# Tuning a nanobody against a polymer-forming cytoskeletal protein

The target was a polymer-forming cytoskeletal protein from Alphaproteobacteria, or possibly one domain of it. The nanobody's site lay on the strands and loops near the target's C-terminal end.

Target sequence: MSETTYISEELIMEGTLDSSGSAVVIAGRFKGELRAKDVLLESNSVFDGNLIADKVTLGGLVKGEVAANTLNVSSSARVEGNLKTNSLSIDLGAEVAGNISRIS

Starting nanobody: EVQLVESGGGLVQAGGSLRLSCAASGFTTNVLVQGWYRQAPGKQRVVVASIYSSGVLTYANSVKGRFTISRDNAKNTVYLQMNSLKPEDTAVYYCARLYLEESRLKKSWGQGTQVTVSS

The two are predicted to dock like this:
């Protein structure tokens, strides 16, 4: 059974979180490096830094770099930075200021 | 560089129907998603319906079962069929599309078309 790490809305974290075999859900604020199998950034979350995972769903404010094999960008997402992915799904309401490119 | 022009808005009584059209001119490559926003007086602009390049459709909960989005790729046009209209559907309706241009996400908007639903 895979574990899921939840960073609640009240939490402000800085550093490196490596959960490469499991899922991470961020409702709060995170600055730094995040590595996981699956990552969900909830609609009120703030992420600043580098995010690497197999599957990422962006719902909050993102600054920096995101790399994922599968990337979903929800309508609430506001991204300032670069997105790298081989499979992109992006909702009409999303805003991305930066480059979107393939992993290669 | 892509121009979107909405049409089909107007005044309609509650329970009535309207069909909005959004015609695009100019070249568009790598279209990711197209759809409709609405903005009611004093409110923020919100997405009501989307059609993805894959053909998948999504709707806001407030319009599910009443609104239908569709497209005609040959005419480069997206439609919004609005049935069973309610006064709370009164808004300016904007079409929009997201596309990639040289690795940059771009959004094009129409100028909007007014829909007014009287009770």
């Amino acid at each position: 059974m895979s574990e899921t790490t939840y960073i609640s809305e009240e939490l402000i974290m800085e550093g490196t979180l490596d959960s490469s075999g499991s899922a991470v859900v961020i409702a709060g604020r995170f600055k730094g490096e995040l590595r996981a199998k699956d990552v969900l950034l909830e609609s009120n979350s703030v992420f600043d830094g580098n995010l690497i995972a197999d599957k990422v769903t962006l719902g909050g404010l993102v600054k920096g770099e995101v790399a994922a094999n599968t990337l979903n960008v929800s309508s609430s997402a506001r991204v300032e930075g670069n997105l790298k992915t081989n499979s992109l799904s992006i909702d009409l309401g999303a805003e991305v200021a930066g480059n979107i490119s393939r992993i290669s | 560089e892509v121009q979107l022009v909405e049409s089909g808005g107007g005044l309609v009584q509650a329970g009535g129907s309207l069909r909005l059209s959004c015609a695009a001119s100019g070249f568009t490559t790598n279209v990711l998603v197209q759809g409709w926003y609405r903005q009611a007086p004093g409110k923020q602009r919100v997405v009501v319906a989307s059609i993805y390049s894959s053909g998948v459709l999504t709707y806001a909960n407030s319009v599910k079962g009443r609104f239908t989005i569709s497209r005609d790729n040959a005419k480069n046009t997206v439609y919004l069929q609005m049935n069973s209209l309610k006064p709370e559907d009164t808004a300016v309706y904007y079409c929009a599309r997201l596309y990639l241009e040289e690795s940059r996400l771009k959004k094009s908007w129409g100028q909007g078309t007014q829909v007014t639903v009287s009770s």

Numbering is sequential along each chain and follows no antibody scheme. Every structure here was predicted, and every binding outcome was computed from those models rather than measured.

At the start, binder V33, Y37, V47 and L98 surrounded target L92, while binder Y52 hydrogen-bonded to target D91. Binder L32, L98, L100 and L105 covered a hydrophobic patch formed by target L88, I90, V96 and I100. Each round mutated the best design so far, called the template, and was compared with it.

## Round 1: T28V/K107R

T28V/K107R was predicted to improve binding. In CDR3, K107 had only grazed the target, whereas arginine, with its broader array of hydrogen-bond donors, bonded to the backbone of target L92 and A94. Binder position 28 in CDR1 made no steady contact either way, so arginine was the likelier contributor, though it was not tested alone. Both mutations entered the template.

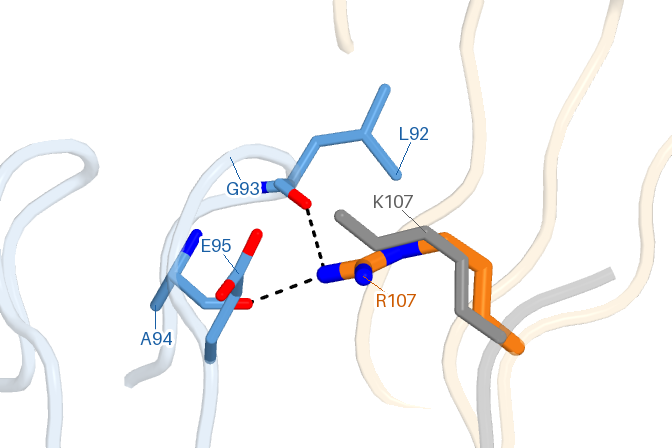
K107R is shown by target L92, G93, A94 and E95, with the old side chain gray, the new one orange and target residues blue. The close-ups each come from a single predicted structure, whose polar contacts are dashed; some don't hold up in repeat predictions, and the text doesn't count them.

## Round 2: V33A

The V33A variant was predicted to bind better. The smaller CDR1 side chain still touched target L92. Binder S50 gained contact with that leucine and a hydrogen bond to target D91, while binder V47 lost its contact. Removing two methyl groups may have let the target loop settle more comfortably. This variant became the template.

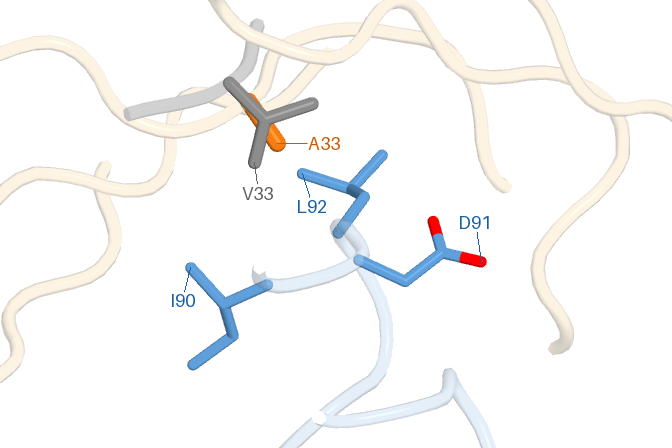
V33A is shown beside target I90, D91 and L92.

## Round 3: S103G/R104K

Predicted binding was essentially unchanged by S103G/R104K. In CDR3, glycine gave up serine's packing against target N99 but kept the backbone hydrogen bond to target I100. Lysine, like arginine, hydrogen-bonded to target N99, and its packing shifted there from target G98. The template stayed as it was.

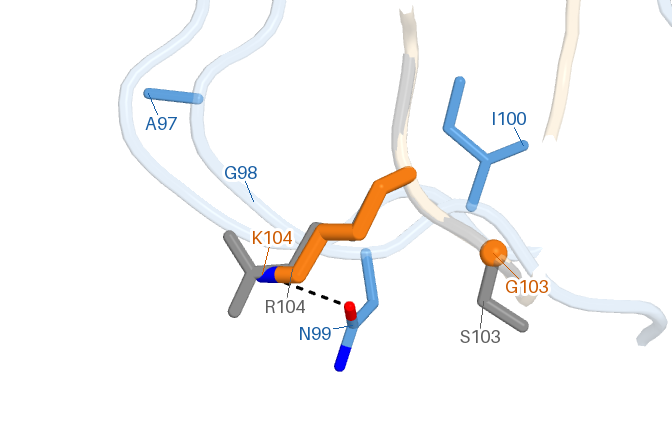
S103G/R104K is shown along target A97, G98, N99 and I100.

## Round 4: Y52K/T58N

Together, Y52K/T58N were predicted to strengthen binding. In CDR2, tyrosine had lain against target S89, I90 and D91; lysine instead hydrogen-bonded to S89 and formed a salt bridge with D91. Asparagine also bonded to target D91, which threonine had scarcely reached, although binder S50 lost its own bond there. A positive charge and an amide plausibly suited the carboxylate, but their contributions were not separated. Both were carried forward.

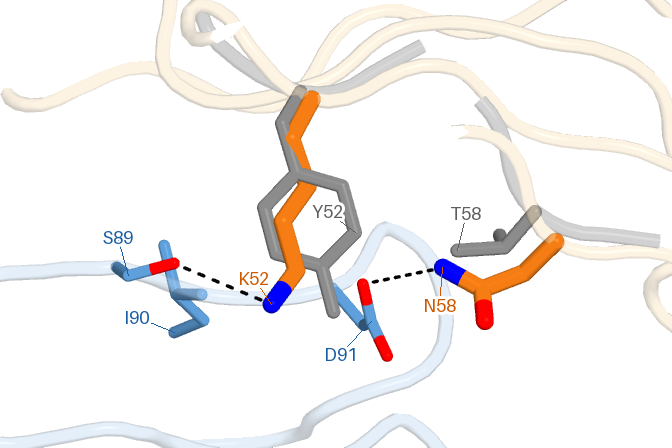
Y52K/T58N is shown facing target S89, I90 and D91.

## Round 5: N58H/L98N

N58H/L98N was predicted to weaken binding. Histidine lost the hydrogen bond to target D91. In CDR3, N98 bonded to the backbone of target D91 and L92 but gave up leucine's hydrophobic contact with target I90. Either loss could have mattered, and neither mutation was kept.

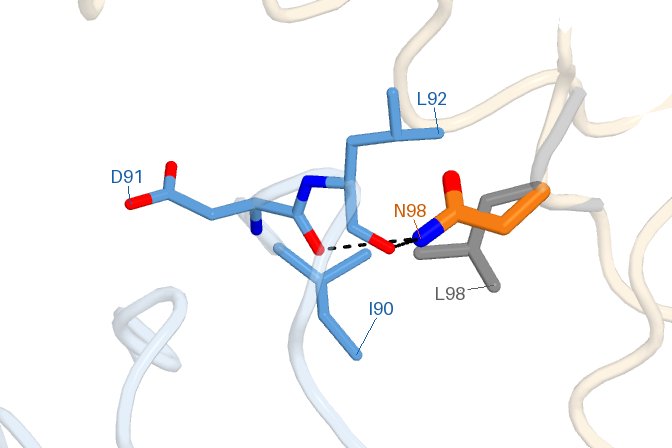
L98N is shown near target I90, D91 and L92.

## Round 6: A33I

On its own, A33I was predicted to impair binding. Isoleucine added contact with target I90, but binder K52 no longer packed against target D91, nor binder L105 against target I100. The larger, branched side chain may have displaced its neighbours' contacts, consistent with round 2. The template retained alanine.

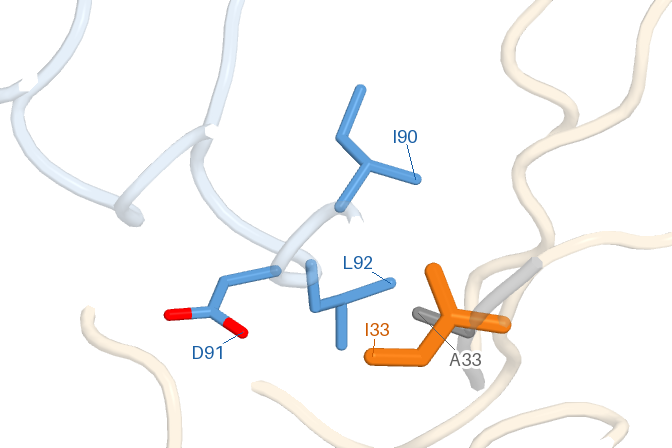
A33I is shown against target I90, D91 and L92.

## Round 7: S50N/L105I

With S50N/L105I, the nanobody was predicted to bind worse. N50 in CDR2 added a hydrogen bond to the backbone of target L92. In CDR3, I105 still met target V96 and I100 but no longer reached I90, perhaps because isoleucine branches closer to the backbone than leucine does. The pair was dropped.

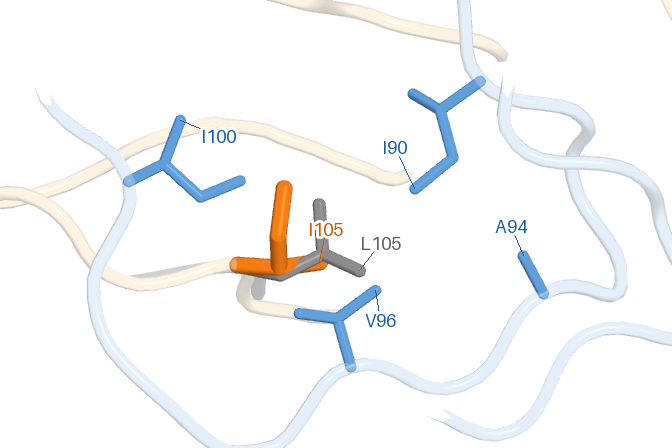
L105I is shown among target I90, A94, V96 and I100.

## Round 8: A96S/L98T

The CDR3 pair A96S/L98T was predicted to destabilize the complex. Binder position 96 only brushed target L92 with either side chain. Threonine bonded to the backbone of target L92 but lost leucine's packing against target I90 and L92. As in round 5, a polar bond seemed a poor substitute for hydrophobic coverage, and the template was unchanged.

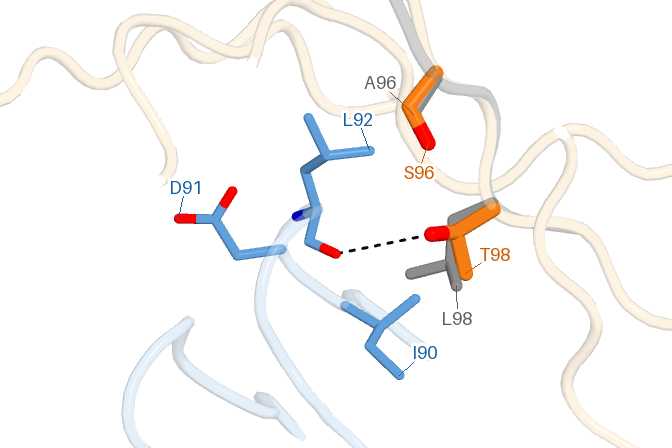
A96S/L98T is shown beside target I90, D91 and L92.

## Round 9: S50V/S103L

S50V/S103L was predicted to diminish binding sharply. V50 still touched target L92, while L103 kept serine's contacts and added one with target S101. Binder A33 lost contact with target D91, but the contacts did not explain so large a decline. Both mutations were discarded.

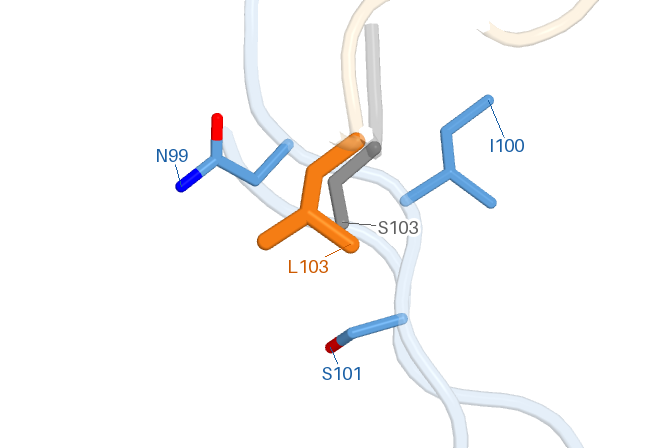
S103L is shown along target N99, I100 and S101.

## Round 10: Q34E

Q34E made no appreciable difference to predicted binding. Both glutamine and glutamate at this CDR1 position only skimmed target L92, so the new charge apparently had little to act on. The template kept glutamine.

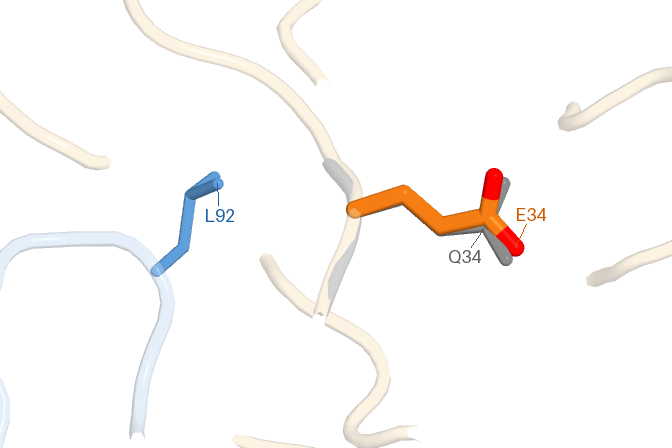
Q34E is shown near target L92.

## Round 11: A33V/L100I

The A33V/L100I variant was predicted to bind about as well as the template. Valine traded contact with target D91 for I90, and binder I100 in CDR3 still rested against target I100. Valine had fared worse than alanine in round 2, so the accompanying mutation or the altered CDR2 may have offset its cost. The pair was not adopted.

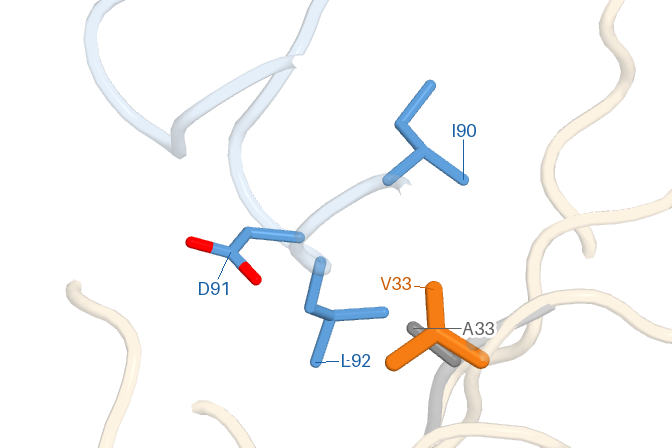
A33V is shown next to target I90, D91 and L92.

## Round 12: L32I/L105F

Binding was predicted to weaken greatly with L32I/L105F. In CDR1, I32 kept contact with target I90 but lost L88. F105 met the same target residues as leucine, yet binder L98 lost its packing against target L92, and binder S103 against target N99. Altered branching, aromatic bulk or both may have disturbed the fit. Both leucines stayed.

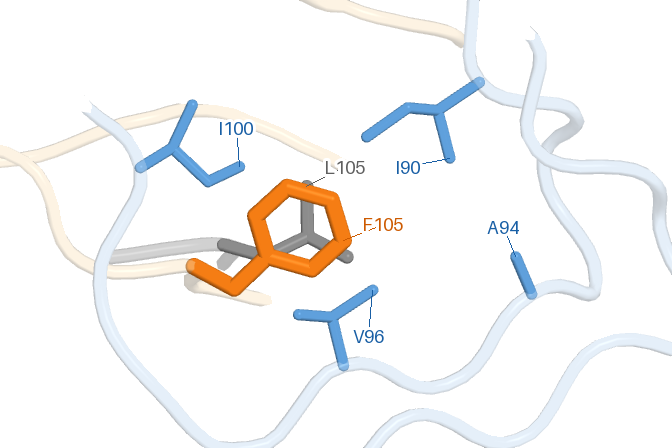
L105F is shown among target I90, A94, V96 and I100.

## Round 13: L98D/S103I

L98D/S103I was predicted to impair binding severely. Aspartate hardly reached target I90 and L92, and the hydrogen bond from framework Y37 moved from the backbone of target L92 to G93. I103 preserved serine's contacts. A charge beside hydrophobic residues was probably costly, although bulk at binder position 103 had also accompanied the decline in round 9. Neither mutation was retained.

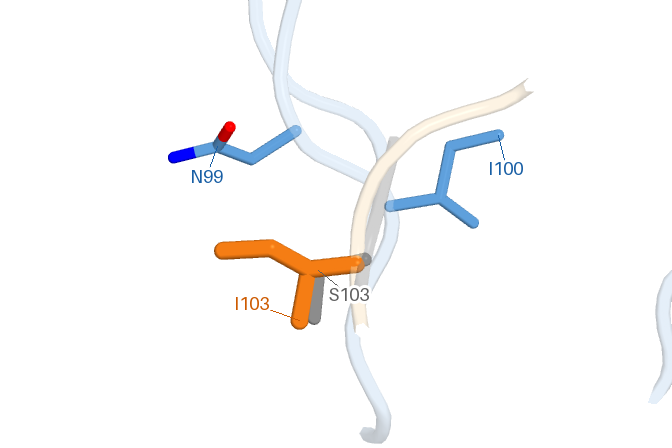
S103I is shown beside target N99 and I100.

## Round 14: L98Y

The single mutation L98Y was predicted to destabilize the complex. Tyrosine kept contact with target I90 and L92 and added backbone hydrogen bonds to target G93 and A94. However, binder Y37 again switched its bond to target G93, and binder L105 lost target I100. The ring may have been too large to fit without disturbing its neighbours, and leucine remained.

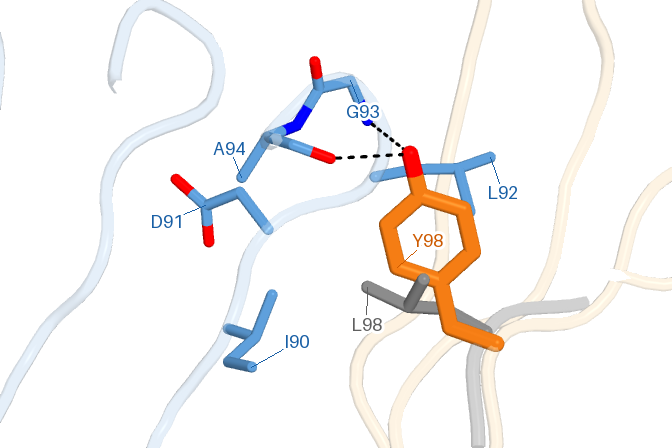
L98Y is shown along target I90 through A94.

## Round 15: S103G

Alone, S103G left predicted binding about the same. Packing against target N99 disappeared, but the backbone hydrogen bond to target I100, which needs no side chain, persisted. Binder A33 also lost contact with target D91, suggesting that this contact mattered little. The template kept serine.

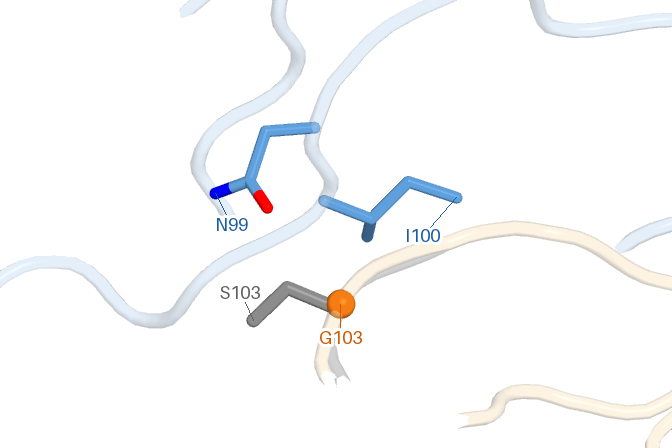
S103G is shown next to target N99 and I100.

## Round 16: G35A

The G35A variant was predicted to bind far worse. Glycine in CDR1 had only grazed target L92, whereas alanine pressed against it, and binder Y37 lost its hydrogen bond to that residue's backbone. Even one methyl group may have taken space that the target leucine needed. Glycine was retained.

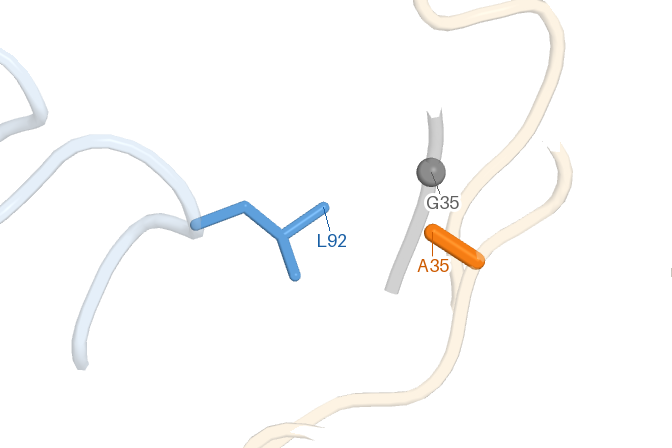
G35A is shown beside target L92.

## The final design

The best design was the template from round 4, carrying T28V/V33A/Y52K/T58N/K107R. It was predicted to bind far better than the start, and its interface was modelled with confidence.

Final sequence: EVQLVESGGGLVQAGGSLRLSCAASGFVTNVLAQGWYRQAPGKQRVVVASIKSSGVLNYANSVKGRFTISRDNAKNTVYLQMNSLKPEDTAVYYCARLYLEESRLKRSWGQGTQVTVSS

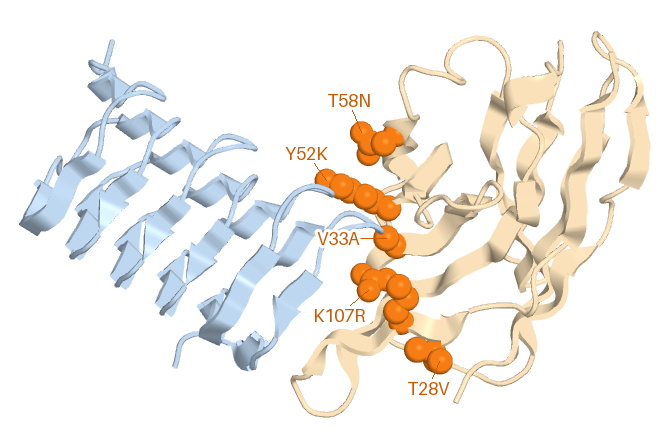
The final complex is shown with the target pale blue, the binder pale orange and side chains that differ from the start as orange spheres.

## What this target wants from a binder

The predictions favored an uncrowded pocket for target L92, with small binder residues A33 and G35, and with binder Y37 bonded to that leucine's backbone. They favored leucine at binder position 98 to span target I90 and L92. Leucines at binder positions 32 and 105 covered the neighbouring hydrophobic patch, though the evidence for them came only from paired mutations.

Around this core, the models preferred polar partners: binder K52 and N58 for target D91, and binder R107 for the target's loop backbone and, in the final model, a salt bridge with target E95. Serine or glycine at binder position 103 sufficed for backbone pairing with target I100.

The predictions argued against added bulk at binder positions 33, 35 and 98. Less directly, they disfavored short polar or acidic residues at binder position 98 and large hydrophobic ones at 103. Extra hydrogen bonds did not appear to pay when the hydrophobic fit suffered.